# Fitting a minibinder to the flagellar protein FliT

A tryptophan, with a methionine just beside it, marks one end of the largely helical site studied here on FliT, a flagellar protein from Betaproteobacteria. The binder is a helical miniprotein of 87 residues.

Target sequence: MSIQEHILDIYASISDKTGEMLEAAKSRDWDRLVALEQDCRVLIDCLKDTDAGPVPGVKFVQRKVALIRKALADDAEIRKFTEPWMNQLEAYLGSARREGRLQRAYETDHGG

Starting binder: MDEEDKEIIIKLIIIFVLRARPSRLEELIQDLIDEIRRNPDGNGEIPEELIEKLKRIGKWWDRVERLLEIARDVGIDPDDIEEEEEE

A model of the two together, with the target as the first chain:
């Protein structure tokens, strides 16, 4: 296996992990999703440490582009499944913070 | 809120931080752009969709940072998220 084939295998592994993350998001498997996100970070760190050797040709670069596009498409799909959760969390936490600020303002205006 | 609700909220915050962290995908995209510039055999053009995706990741990260500020104001501490970066 050449070094370029090894690098492409790492990118393919990243794309497989993003597919698994999409399935975890659909099933609300939070622990699995966190673990898979960490797995992707490890794979990306492996790429940073790997020397590609000679200047790569156009077909090698095109294969990397295709694999990155797939990973980004999965990421966008995962965001569609998690966006309602972020909206609800933002609304919940924002309401809680606004209530606390209103309580403090009321207490300040309650003069003696 | 009960303890189960707090655990779910913390896990959701961890997920959003991990997903929004620009270094996860941004570095791969930036490295690829640099590689295309270094070896422009074909037309040498950088796909505009990669540039647009980098901009979108940055906007998502801003949203997550604001969420973290609000969480800290209401007493939800995401310190476990920051410790994972070190390890």
């Amino acid at each position: 296996m050449s070094i370029q084939e090894h690098i492409l295998d790492i990118y393919a592994s990243i794309s497989d992990k993003t597919g698994e993350m999409l399935e975890a998001a659909k099933s609300r498997d939070w622990d699995r999703l966190v673990a898979l996100e960490q797995d992707c970070r490890v794979l990306i760190d492996c790429l940073k440490d790997t020397d590609a050797g000679p200047v790569p040709g156009v077909k090698f670069v095109q294969r990397k582009v295709a694999l990155i596009r797939k990973a980004l498409a999965d990421d966008a799909e995962i965001r569609k499944f998690t966006e309602p959760w972020m909206n609800q969390l933002e609304a919940y936490l924002g309401s809680a913070r606004r209530e606390g600020r209103l309580q403090r303002a009321y207490e300040t205006d309650h003069g003696g | 809120m009960d303890e189960e609700d707090k655990e779910i909220i913390i896990k959701l915050i961890i997920i959003f931080v991990l997903r929004a962290r620009p270094s996860r995908l941004e570095e791969l995209i930036q490295d690829l752009i640099d590689e295309i510039r270094r070896n422009p055999d074909g037309n040498g053009e950088i796909p505009e969709e990669l540039i647009e995706k980098l901009k979108r990741i940055g906007k998502w990260w801003d949203r997550v940072e604001r969420l973290l500020e609000i969480a800290r104001d209401v007493g939800i501490d995401p310190d476990d998220i920051e410790e994972e970066e070190e390890e």

All structures and binding outcomes here are computed, and none has been measured. Each mutant is built on, and compared with, the best design so far, called the current lead. Changes are always in the binder, and target residues are marked as such.

## 1. What does F16Y/L18S/L25K/I76L do to the starting design?

In the first helix, L25 packs against target L72 and D75, L18 grazes target E37, and F16 has no steady partner. Loop residue I76 brushes target L93.

The mutant is predicted to bind more weakly, and its placement is uncertain. Putting charged lysine beside a target leucine may contribute, though the changes cannot be separated.

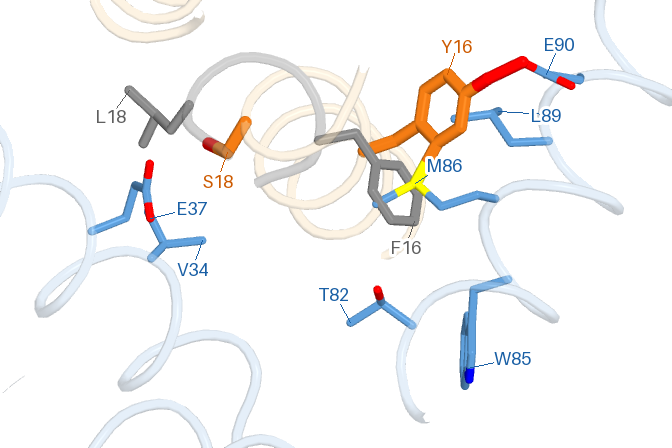
F16Y and L18S near target V34, E37, W85 and M86, with old side chains gray, new ones orange and target residues blue. The close-ups each come from a single predicted structure, whose polar contacts are dashed; a bond that most other predictions lack is treated as absent in the text.

## 2. How does D31S/D73E/E85A/E86N fare?

D73, in the second helix, forms salt bridges with target R97 and R101. D31 in the first helix and E85 and E86 in the third make no lasting contact.

Predicted binding is tighter, and this becomes the current lead. E73 keeps the R97 bridge but loses R101, while the other new residues find no steady partner. These contacts do not explain the gain.

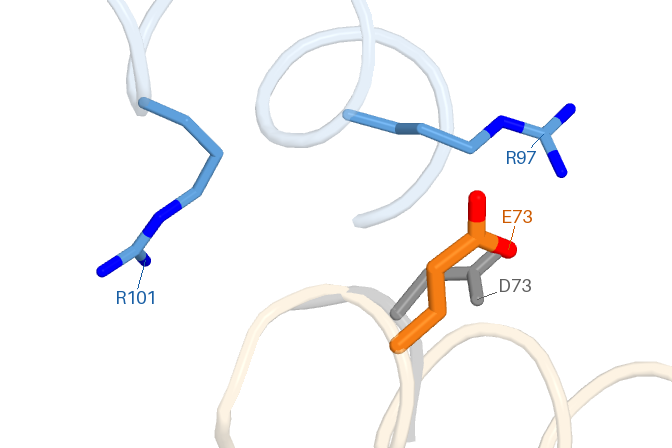
D73E with target R97 and R101.

## 3. What happens with K11V/N39D?

K11, in the first helix, lies against target W85 and L89 and hydrogen-bonds to target Q88. Loop residue N39 only skims target V55.

This pair is predicted to bind far more weakly, with no reliable pose. Valine has neither lysine's reach nor its polar tip, a plausible cost, although N39D may also matter.

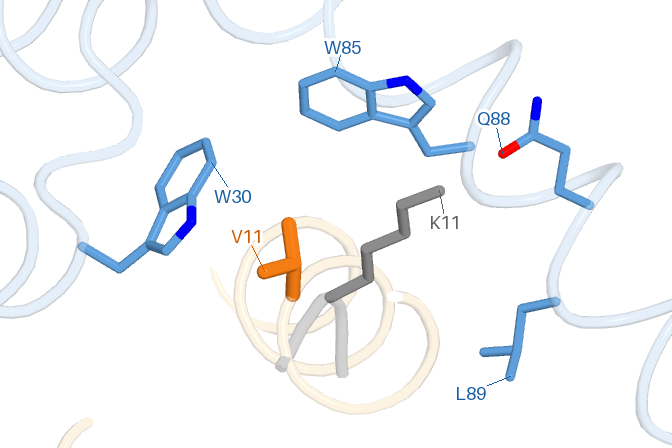
K11V among target W30, W85, Q88 and L89.

## 4. What comes of I14V/E35Q/E49D/V74N?

Binder I14 packs on target W30 and W85, and V74 on target R97. E49 pairs with target R69, and E35 with target K64, while also lying near the target's negatively charged D51.

Weaker binding is predicted, and the pose is unresolved. Less nonpolar surface, a neutralized acid and a shortened acid could each loosen the fit.

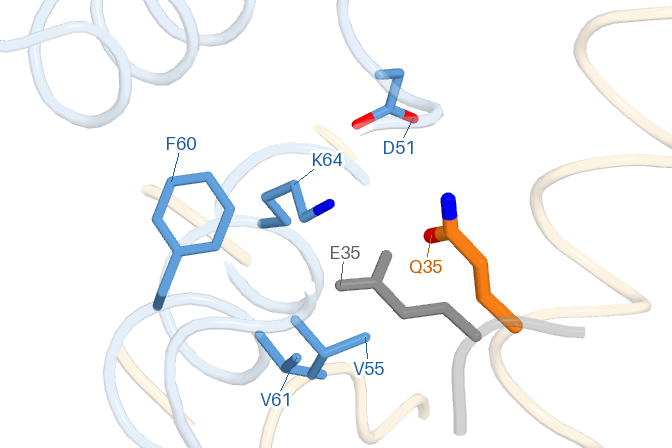
E35Q near target D51 and K64, with the mutant laid onto the earlier design's pose.

## 5. What is the effect of E4W/K11M/I57N/R63H?

R63, in the second helix, bridges to target E83 and E90 and rests on target M86. K11 contacts target W85, Q88 and L89. E4 grazes target Y92, and I57 grazes target L72 and R79.

The mutant is predicted to bind much more weakly and cannot be placed with confidence. Histidine, short and mostly neutral, probably cannot replace arginine's salt bridges, and methionine lacks lysine's amine.

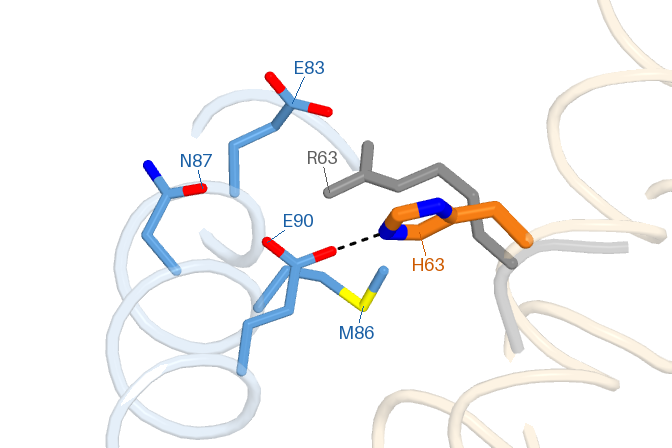
R63H beside target E83, M86, N87 and E90.

## 6. Where does E4W/D5Y/V17N/L32M lead?

All sit in the first helix. D5 hydrogen-bonds to target Y92, which E4 brushes. V17 lies on target V34 and E37, and L32 on target V65 and I68.

Predicted binding is far weaker, and no dependable pose emerges. Adjacent aromatic rings might crowd target Y92, but no change is isolated.

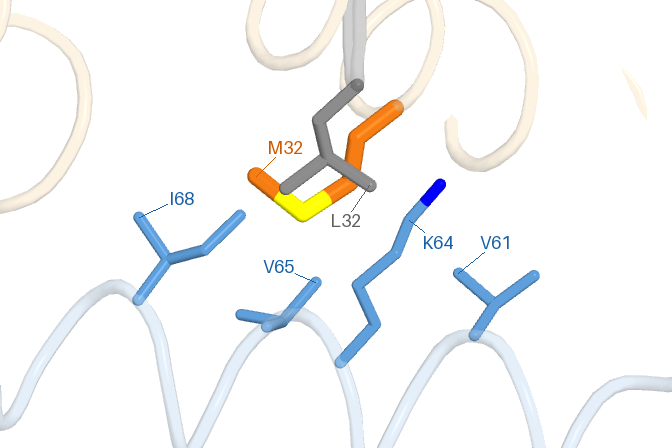
L32M near target V61, K64, V65 and I68.

## 7. What does L28I do alone?

L28, in the first helix, packs against target I44.

The mutant is predicted to bind more weakly, with an uncertain pose. Isoleucine is just as large and nonpolar but branches closer to the backbone, so shape or a lower preference for helices is the likely cause.

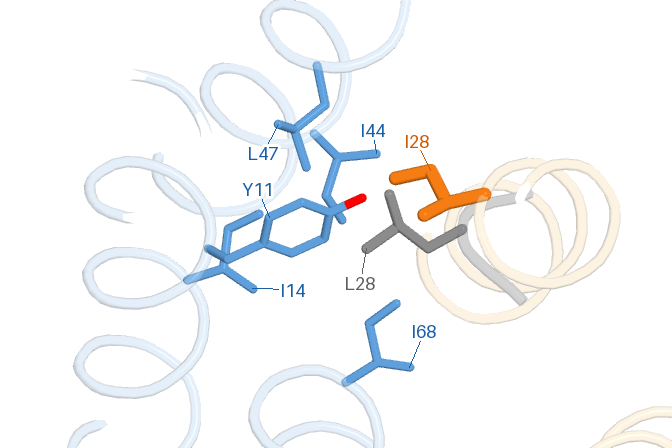
L28I among target Y11, I14, I44, L47 and I68.

## 8. How does V17I/W60Y compare?

V17 touches target V34 and E37, and W60, in the second helix, lies against target R79.

Together the changes are predicted to weaken binding sharply, leaving the placement in doubt. Tyrosine offers the arginine less ring surface, and isoleucine may crowd its neighbors. Either could be responsible.

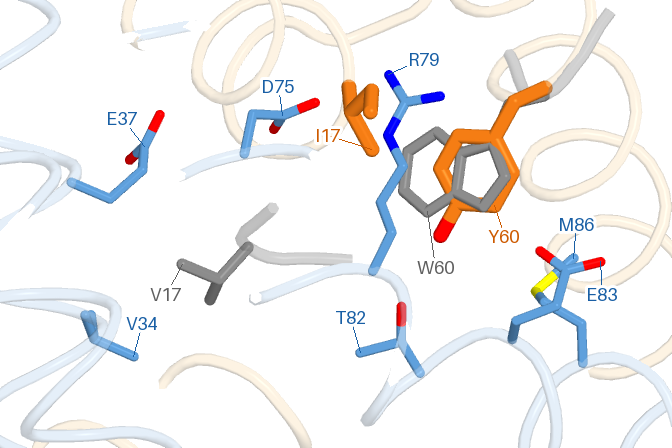
W60Y and V17I near target R79, V34 and E37, with the mutant laid onto the earlier design's pose.

## 9. What about V17S?

This replaces only the valine resting on target V34 and E37.

Predicted binding is about the same, and the current lead stays. Serine still touches target V34 but loses E37, suggesting that valine's full bulk is dispensable here.

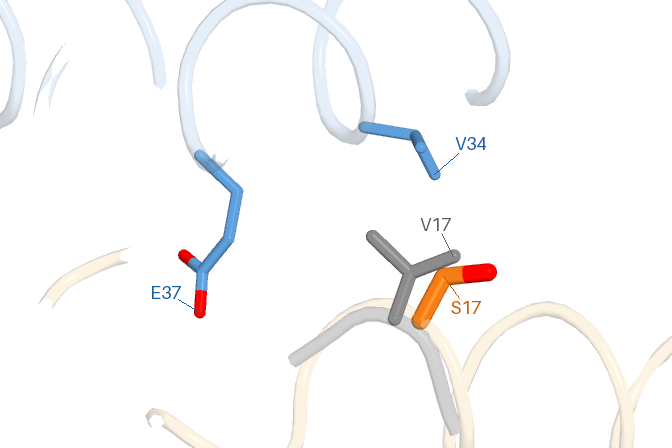
V17S beside target V34 and E37.

## 10. What follows from I8V/K11E/L50E/I57L?

I8 packs on target L89 and Y92, near K11's contacts with target W85, Q88 and L89. In the second helix, L50 skims target I68 and L72, and I57 skims target L72 and R79.

The mutant is predicted to bind far more weakly, without a trustworthy pose. New acids beside nonpolar target surface may be costly, as may reduced packing at position 8.

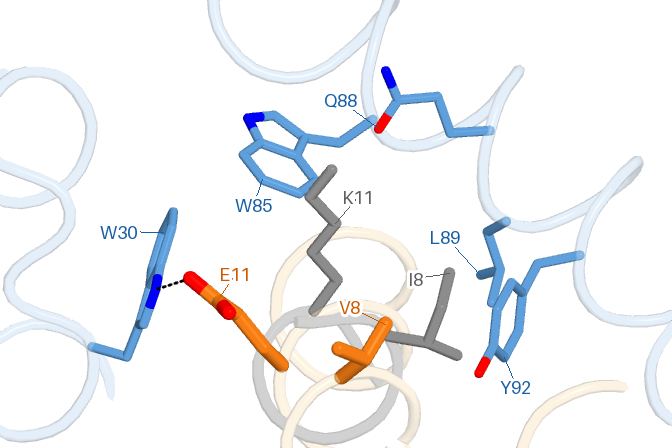
K11E and I8V near target W85, Q88, L89 and Y92.

## 11. How does K11Y/I29T turn out?

K11 runs along target W85 and L89 to Q88, while I29, further along the same helix, packs on target L72.

Much weaker binding is predicted, and the pose is unclear. A rigid ring may fit poorly where flexible lysine lay, and threonine offers the leucine less nonpolar surface.

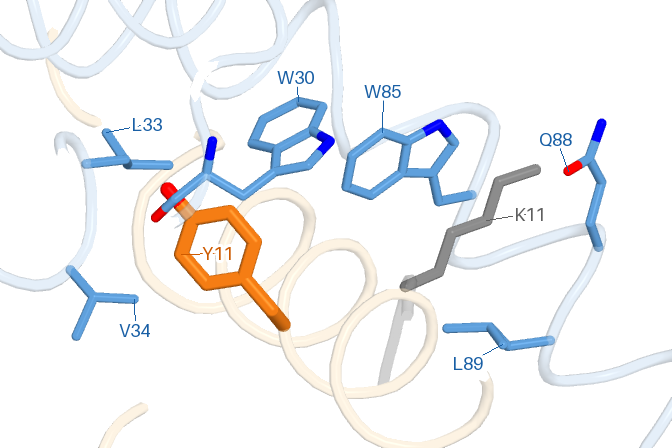
K11Y near target W30, W85, Q88 and L89, with the mutant laid onto the earlier design's pose.

## 12. What does E27D/L67G bring?

E27, in the first helix, pairs with target K48. L67, in the second, packs on target M86, L89 and E90.

This mutant is predicted to bind far more weakly, and its position is unsettled. Glycine removes the packing side chain and tends to destabilize helices, while aspartate may fall short of the lysine.

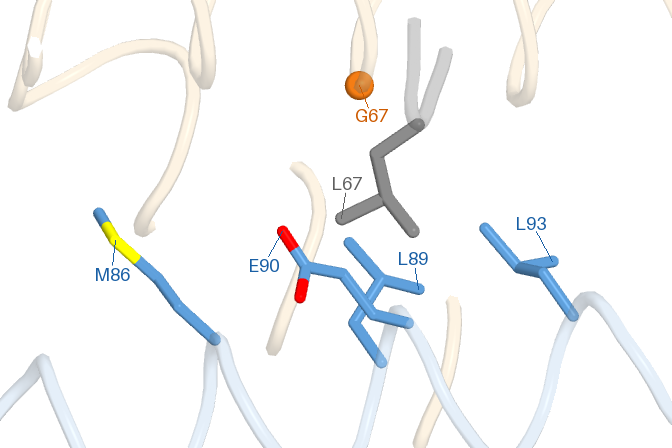
L67G facing target M86, L89, E90 and L93.

## 13. What happens with E35D/E87Q?

E35 bridges to target K64 but sits close to the like charge of target D51. E87, the last residue, has no steady partner.

The mutant is predicted to bind far more tightly and becomes the current lead. D35 keeps the bridge, packs on target P56 and is no longer close to D51. Elsewhere, binder R21 gains bonds to target T18 and E37, and I8 meets target Q88, while I29 loses target L72. Relieved repulsion is a plausible reason, though Q87, still without a partner, could contribute.

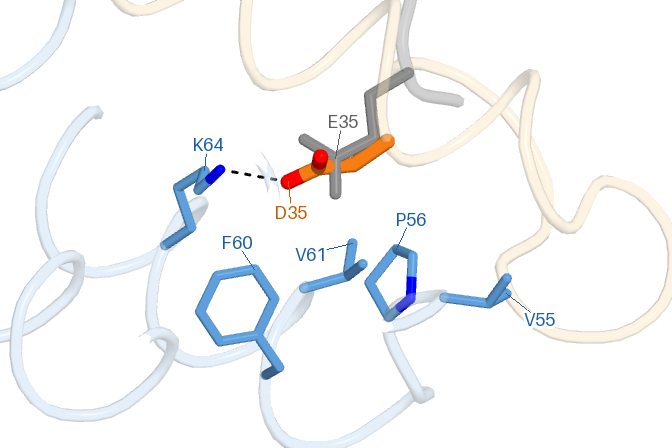
E35D near target V55, P56 and K64.

## 14. What does W61Y do?

W61, in the second helix, makes no lasting target contact.

Tighter binding is predicted, making this the current lead. Y61 has no steady partner either, but neighboring W60 gains a hydrogen bond to target T82. Binder L18 trades target L33 for I78, and E49 loses its packing on target R69. The effect is probably indirect, through how the helices settle.

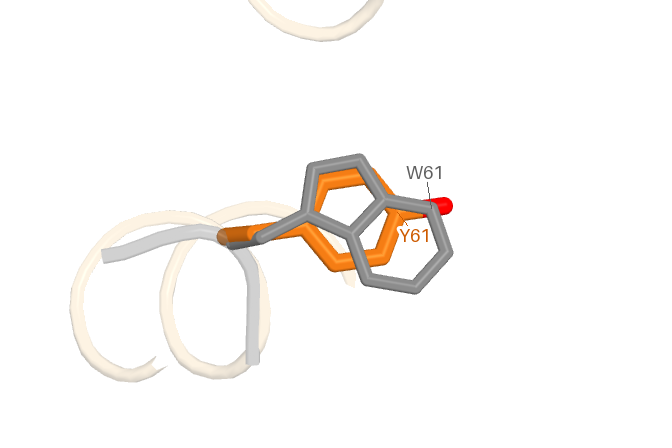
W61Y, with no target residue close enough to be drawn.

## 15. How does M1P/L28I/G42V/W60F fare?

L28 now nestles among target Y11, I14, I44 and I68. W60 packs on target R79 and hydrogen-bonds to target T82. Loop residue G42 grazes target V58, and M1 has no steady partner.

The mutant is predicted to bind much more weakly. I28 loses target I14 and I44, and F60 cannot make the hydrogen bond. Binder L18, R21 and R63 also lose contacts. These losses apparently outweigh new packing by V42 on target V58 and V61 and by F60 on target E83 and M86.

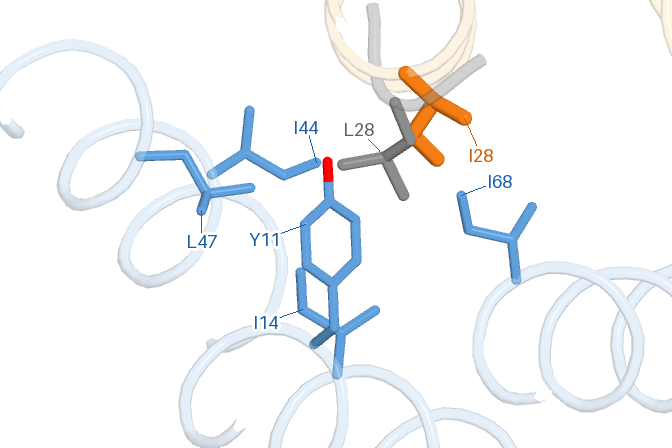
L28I surrounded by target Y11, I14, I44, L47 and I68.

## 16. What comes of R24N/L28I?

R24, a helical turn from L28, packs on target R41 and I44 and bridges to target D45, though near the positive target K48. L28 touches target Y11, I14, I44 and I68.

Predicted binding is far weaker. N24 keeps the packing and hydrogen-bonds to target E37 but loses the salt bridge. I28 again loses target I14, and binder L12 and I57 lose packing. Both changes may contribute.

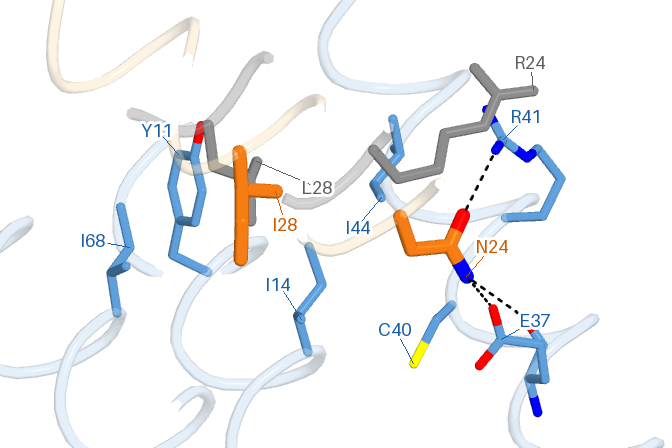
L28I and R24N near target I14, E37, R41 and I44.

## 17. What is the effect of E4L/E84I?

E4, early in the first helix, packs on target Y92. E84, in the third, has no steady partner.

This pair is predicted to bind far more weakly. The pose shifts, with L4 only grazing Y92 and I84 making a backbone hydrogen bond to target Q38. Binder K11 loses target W85 and Q88, and I8 loses target L89, which likely explains the decline. Which change drives the shift is unknown.

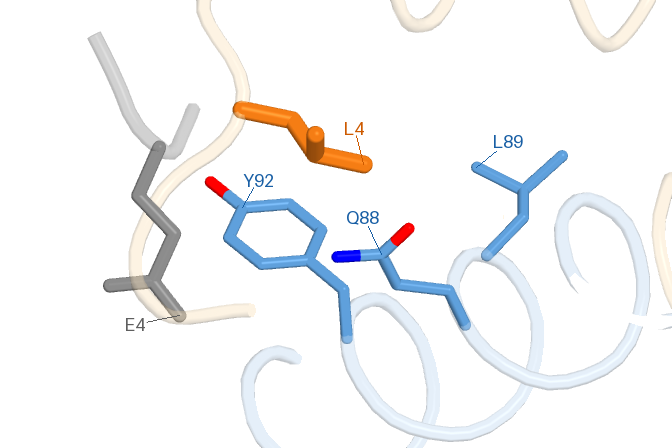
E4L near target Q88, L89 and Y92.

## What does FliT want from a binder?

The best design is mutant 14, carrying D31S/E35D/W61Y/D73E/E85A/E86N/E87Q. It is predicted to bind far more tightly than the start, with a confidently modelled interface.

Final binder: MDEEDKEIIIKLIIIFVLRARPSRLEELIQSLIDDIRRNPDGNGEIPEELIEKLKRIGKWYDRVERLLEIAREVGIDPDDIEEEANQ

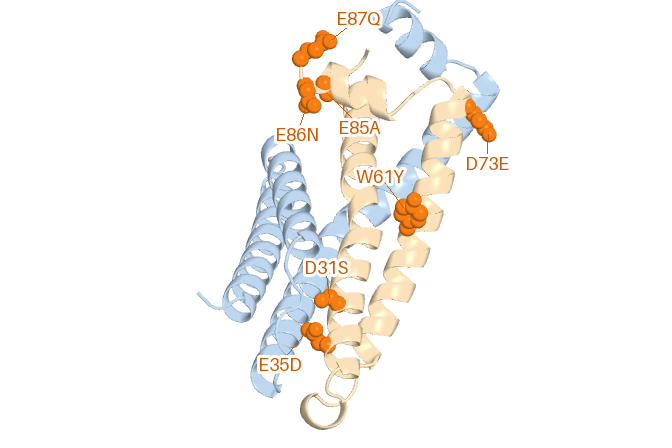
The final complex, with the target pale blue, the binder pale orange and side chains that differ from the start as orange spheres.

The predictions favor well-fitted nonpolar side chains along the binder's first two helices. I8 and I14 cover target L89, Y92, W30 and W85, while L25 and L32 meet target L72, V65 and I68, and L67 meets target L89 and L93. Position 28 favors leucine over isoleucine beside target I44, even when changed alone.

Other positions appear to need both packing and a polar group: lysine at 11 for target W85 and Q88, and tryptophan at 60 for target R79 and T82. These were only changed in combination, so the evidence is less direct.

The favored design also matches the target's charges. Arginines at 21, 24 and 63 meet target D75, D45, E83 and E90, and acids at 27, 35, 49 and 73 meet target K48, K64, R69 and R97. At 35, short aspartate reaches its partner while staying clear of target D51. Position 17 tolerates serine, and 61 favors tyrosine over tryptophan despite having no steady target contact.

Overall, the predictions argue against trimming packed side chains, putting charges against nonpolar patches, giving up salt bridges for neutral residues, and assuming that a similar residue will fit equally well.